# A nanobody against flagellar protein FlbD

The target was flagellar protein FlbD from Lachnospiraceae: MIMLTKLNDEKIILNCEQVEAVEFIPEAKVIMMNGKFYIVKESGEEIIEKTIEYNGKIRSYVNK

The starting nanobody, numbered sequentially along the chain, was: DVQLQESGGGLVQAGGSLRLSCAASGSISSIEIMGWWRQAPGKEREFVARIDSGGNTRLADSVKGRFTISIDSAENTLALQMNRLKPEDTAVYYCFAVGPRNYWGQGTQVTVSS

In silico complex, binder last:
Amino acid sequence: MIMLTKLNDEKIILNCEQVEAVEFIPEAKVIMMNGKFYIVKESGEEIIEKTIEYNGKIRSYVNK
Amino acid sequence: DVQLQESGGGLVQAGGSLRLSCAASGSISSIEIMGWWRQAPGKEREFVARIDSGGNTRLADSVKGRFTISIDSAENTLALQMNRLKPEDTAVYYCFAVGPRNYWGQGTQVTVSS
Repeated sequence: MIMLTKLNDEKIILNCEQVEAVEFIPEAKVIMMNGKFYIVKESGEEIIEKTIEYNGKIRSYVNK
Repeated sequence: DVQLQESGGGLVQAGGSLRLSCAASGSISSIEIMGWWRQAPGKEREFVARIDSGGNTRLADSVKGRFTISIDSAENTLALQMNRLKPEDTAVYYCFAVGPRNYWGQGTQVTVSS
């Protein structure tokens, strides 16, 4: 789960395992596997970083 | 589906102005962003400007202070006011809309002579 910010400043939490693709137009358009999409302020690098950080947190819980 | 039709292109001298229009029709209620991209011959398509449904705008650095993007919600018409045009602004200008799909117009030629 990652938190992103829509262009109108609304926050959304997405299941990053359900993201199909991210297109840049020029903002990131996050396309979900179910066909829904979100246009967000975060850069592609920020989305990747948040995904890595989330997966690292999950792995640390499992290892305990 | 959404159909986009650009107009207002033409030939203008450097320092001049043009106003481009884009009429949107079809299933336009699902559109969240409208904007403009441009492509000069032999170059990649580049972002120019976009406006979202809340009226927030973004312009490319190369056109800030010279171009203004607006939308007439009564006419569902996107406009690009281009002032202080430079030869470097010569390109085909494409209207662009983002919803479930990305939609592109056919383009309108803008030519800026020195």

All structures and effects on binding described here were predicted by computation, not measured.

## Around the target's I25–K29 stretch

The first variant carried F96→Y in CDR3, where the phenylalanine only grazed target I25. It was predicted to bind more avidly than the starting design and became the incumbent. Y96 lay against target I25 and hydrogen-bonded to its backbone, while binder W37 gained contact with target P26. The added hydroxyl probably helped seat the nanobody against this loop.

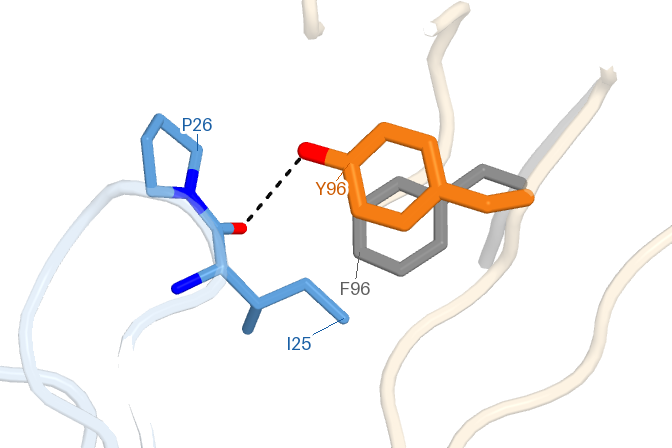
F96→Y beside target I25 and P26, with the old side chain gray, the new one orange and target residues blue. Each close-up shows one of several predicted models, with close polar atoms joined by dashes; some don't hold up in repeat predictions, and the text doesn't count them.

R58→K + V98→Y changed a CDR2 arginine that touched target P26 and formed a salt bridge with E27, and a CDR3 valine resting on target I25 and K29. The pair severely undermined the modelled interaction. No reliable binding geometry emerged, though lysine may have paired less well, or tyrosine crowded a snug site.

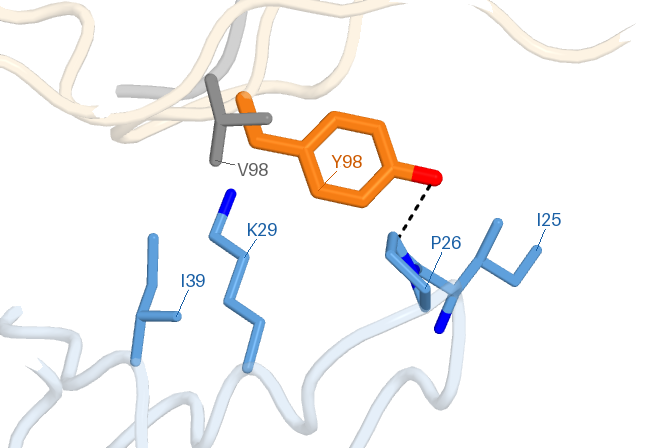
V98→Y with target I25, P26, K29 and I39.

S30→I + R58→N + V98→I altered the same two positions and a CDR1 serine that brushed target F37. This variant was computed to be a much weaker binder, and its placement was uncertain. Losing the charge opposite target E27 was a plausible cause, but the three effects could not be separated.

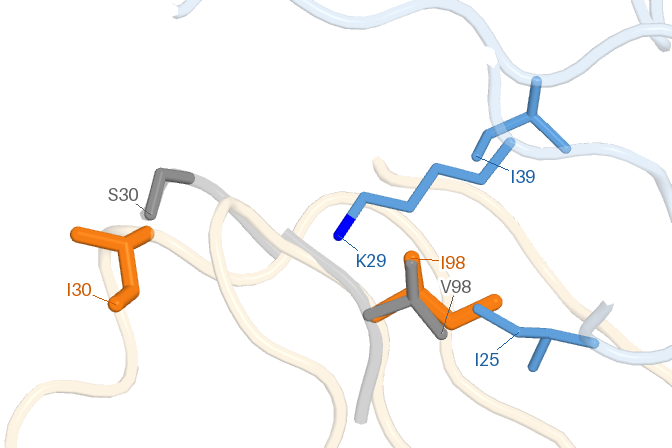
V98→I and S30→I with target I25, K29 and I39.

R50→Q neutralized the other CDR2 arginine paired with target E27. Introducing it sharply decreased predicted affinity. The complex was left poorly defined, suggesting that this salt bridge, which glutamine cannot form, helped to orient the nanobody.

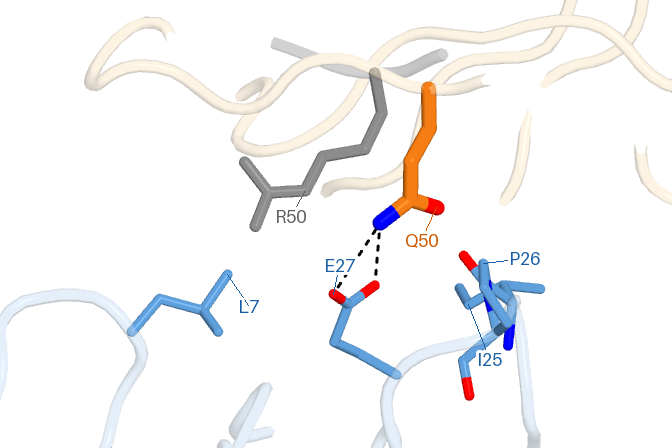
R50→Q with target L7, I25, P26 and E27.

## Facing the target's strands

E32→Y + G99→D replaced a CDR1 glutamate lying against target F37 and a CDR3 glycine whose backbone hydrogen-bonded to target K29. The variant was expected to bind far less avidly than the incumbent. Its contacts could not be assigned; either the bulky ring or the new carboxylate might have fitted poorly.

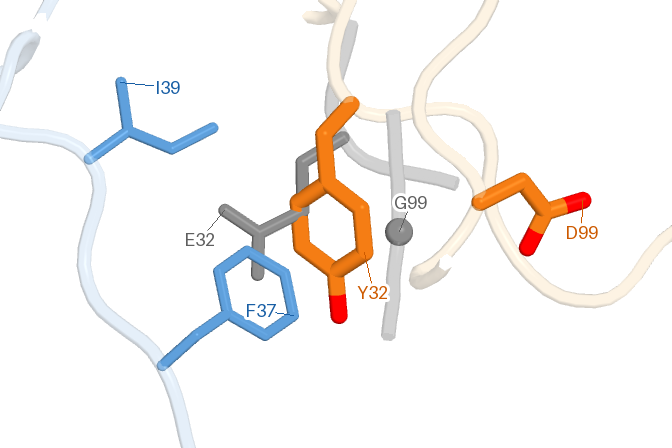
E32→Y and G99→D with target F37 and I39.

Y96→K + N102→W changed two CDR3 residues touching target I25, the tyrosine bonded to its backbone and the asparagine to target E23 and K29. Together they greatly weakened the computed interaction, leaving no dependable pose. Lysine would bring charge to a nonpolar contact, and tryptophan could hardly reproduce a small amide's ability to both donate and accept hydrogen bonds.

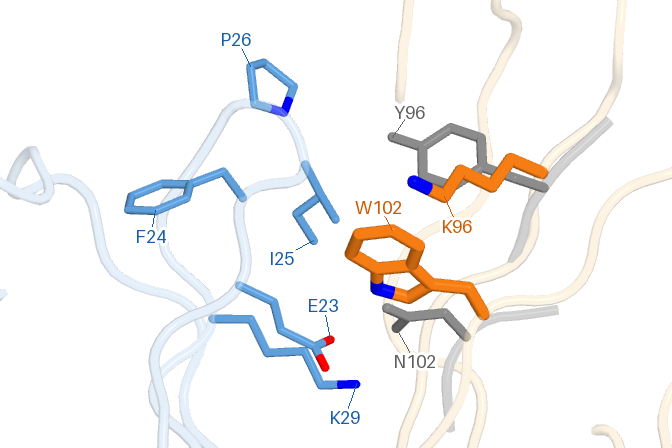
Y96→K and N102→W with target E23, I25 and K29.

## The L7–N8 loop and neighboring strands

D52→F + R58→F put aromatic rings in CDR2, where the aspartate skimmed target L7 and the arginine engaged target P26 and E27. The result was a far weaker predicted binder with no settled orientation. Every variant that replaced binder R58 fared badly, consistent with a need for its salt bridge, although none changed it alone.

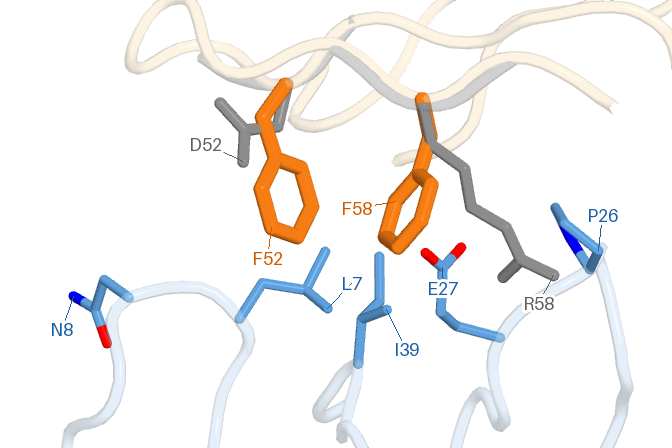
D52→F and R58→F, overlaid on the incumbent's pose, with target L7, N8, P26 and E27.

N56→Q lengthened a CDR2 side chain that had no steady partner. The mutation left predicted affinity essentially unchanged and was not retained. Q56 just reached target L7, while binder R58 lost contact with target P26, apparently an exchange of little consequence.

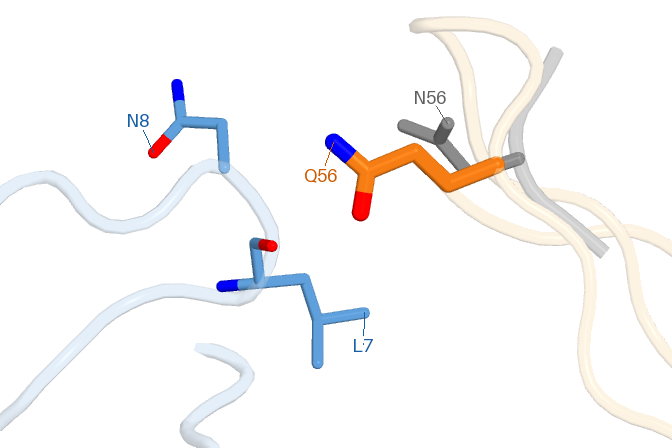
N56→Q with target L7 and N8.

E32→K + N102→S reversed the charge beside target F37 and shortened the residue bonded to target E23 and K29. This variant was predicted to bind much less avidly, and could not be placed reliably. Serine may have been too short to bridge both partners, though the lysine could also have been responsible.

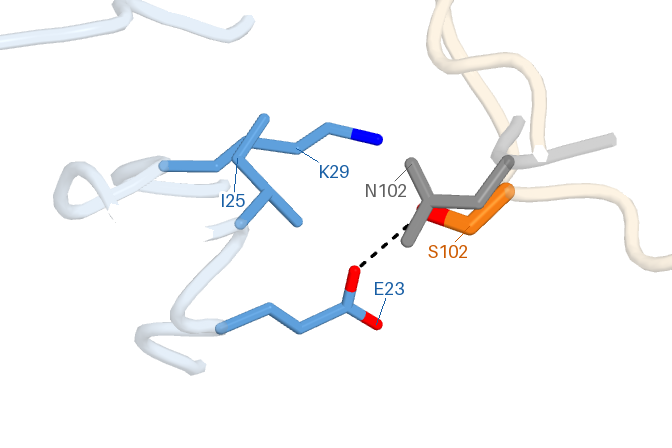
N102→S with target E23, I25 and K29.

I33→M + D52→Y replaced a CDR1 isoleucine contacting target L7 and I39, and the aspartate at the edge of target L7. The modelled interaction was reinforced, and both mutations were carried forward. M33 touched target I25 and I39, and Y52 spread across target L7, N8 and I39, although binder R58 lost contact with target P26. Flexible methionine and broad tyrosine probably covered this largely nonpolar surface more fully.

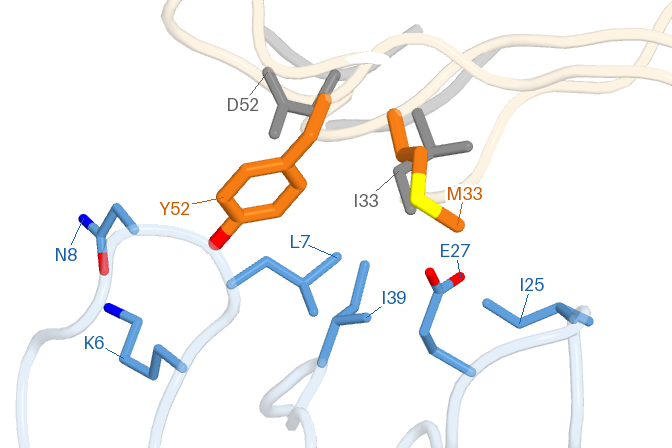
I33→M and D52→Y with target L7, N8, I25 and I39.

P100→I + R101→G altered CDR3, where the proline lay on target F37 and bonded through its backbone to target K29, a residue the arginine scarcely reached. The variant was computed to be about as effective a binder as the incumbent, which stayed. I100 kept the hydrogen bond but lost target F37, suggesting that neither original side chain was essential.

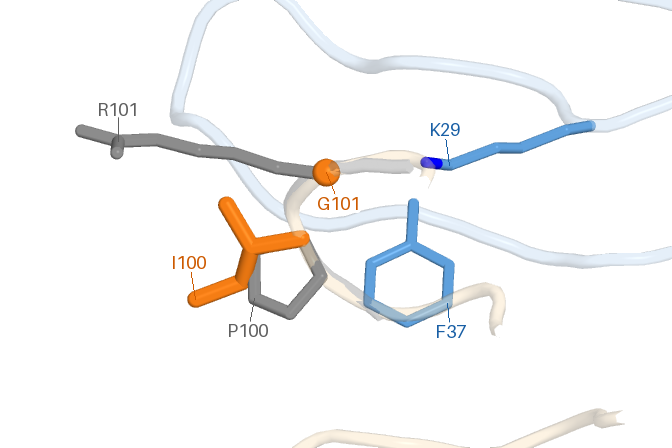
P100→I and R101→G with target K29 and F37.

E32→Q + N56→Q removed the charge against target F37 and extended the asparagine that now brushed target L7. Introducing the pair increased predicted affinity, giving a new incumbent. Q32 stayed on target F37, and Q56 settled against target N8. A neutral amide may have suited the aromatic neighbor better, or N56→Q, previously without benefit, may have become useful alongside binder Y52.

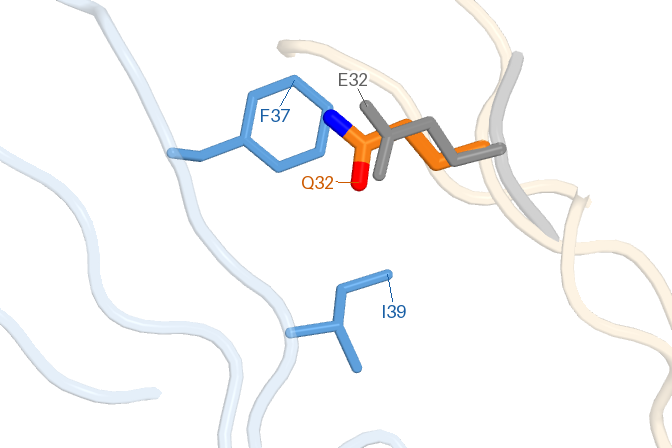
E32→Q with target F37 and I39.

Y52→V shrank the residue spanning target L7, N8 and I39. The variant was expected to bind far less avidly. Valine made only glancing contact with target L7, and binder Q56 lost its hold on target N8. The tyrosine therefore seemed both to cover the patch and to support its neighbor.

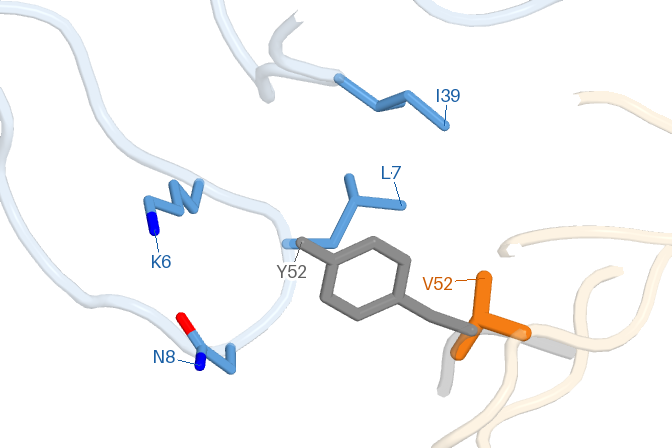
Y52→V with target K6, L7, N8 and I39.

## Opposite target E27, K29 and F37

G99→A added a methyl group where the CDR3 backbone bonded to target K29. The computed interaction was essentially undisturbed, and the incumbent stood. The bond persisted and binder N102 regained a contact with target I25, so there appeared to be room for a small side chain.

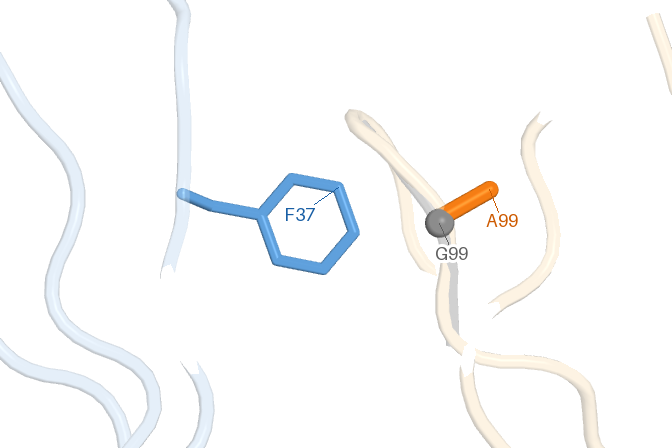
G99→A with target F37.

R50→K kept the positive charge of an arginine paired with target E27. The variant was a much weaker binder in the prediction, with no trustworthy pose. Taken with R50→Q, this suggested that charge alone was insufficient, and that arginine's reach or forked hydrogen bonding mattered.

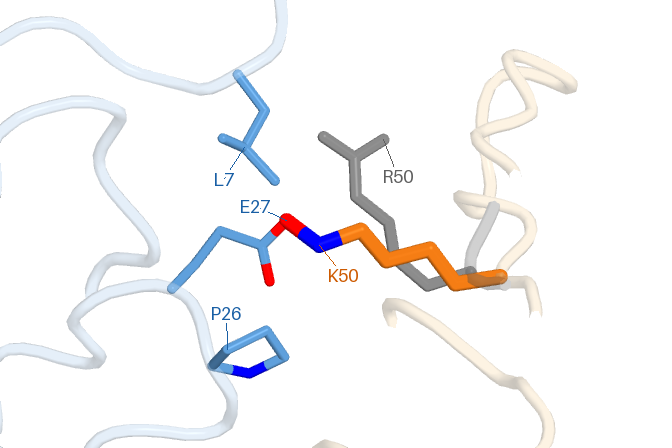
R50→K with target L7, P26 and E27.

Y96→L + G99→A + P100→L replaced the tyrosine bonded to target I25 and both residues whose backbones held target K29, the proline also touching target F37. Introducing the three raised predicted affinity, and all were kept. L96 gave up the hydrogen bond but stayed against target I25, both backbone bonds survived, and L100 contacted target G35 as well as F37. Binder Q32 gained a hydrogen bond to the backbone of target F37, and framework W104 met target I25. These gains probably outweighed the lost bond. G99→A had been neutral alone, but no single mutation could be credited.

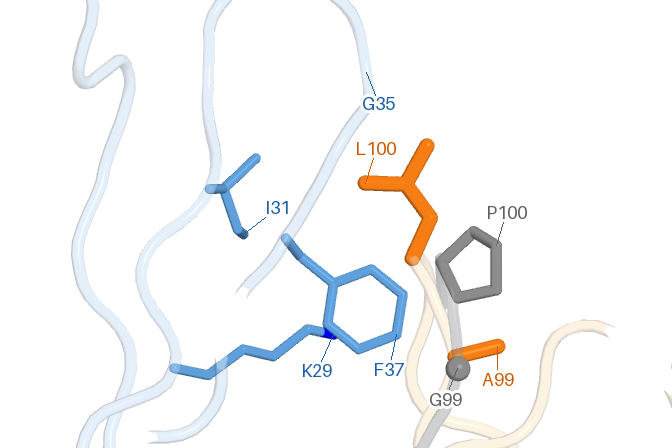
G99→A and P100→L with target K29, I31, G35 and F37.

## The whole interface

That variant was the best overall, with a confidently modelled interface and far stronger predicted binding than the start. It carried E32→Q + I33→M + D52→Y + N56→Q + F96→L + G99→A + P100→L.

Its sequence was: DVQLQESGGGLVQAGGSLRLSCAASGSISSIQMMGWWRQAPGKEREFVARIYSGGQTRLADSVKGRFTISIDSAENTLALQMNRLKPEDTAVYYCLAVALRNYWGQGTQVTVSS

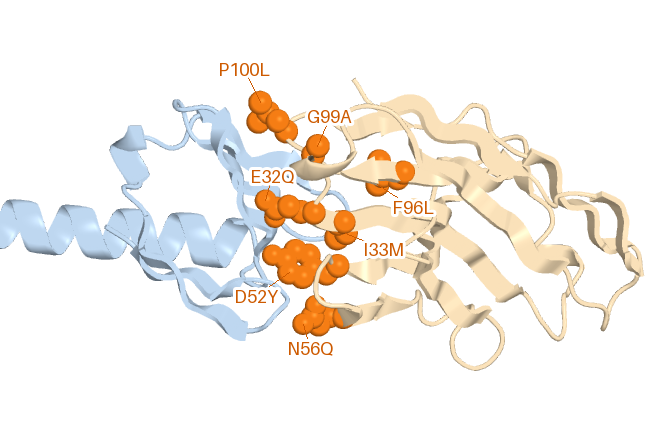
The final complex, with the target pale blue, the binder pale orange and side chains that differ from the start as orange spheres.

The predictions favored a binder that met the target's charges precisely: arginine at 50, and probably 58, for target E27; asparagine at 102 for target E23 and K29; and a backbone at 99 and 100 placed to bond with that lysine. Around these, they favored nonpolar cover from binder M33, W37, F47, L96, V98 and W104 over target I25 and P26, a broad tyrosine at 52 over target L7, N8 and I39, and leucine at 100 beside target G35 and F37. Neutral glutamines at 32 and 56 accompanied this packing.

The clearest changes to avoid were replacing binder R50, even with lysine, and shrinking Y52. Combinations that replaced binder R58 or N102, enlarged V98, or put charge at 96 or 99 were also strongly disfavored, though the share of each mutation remained unresolved.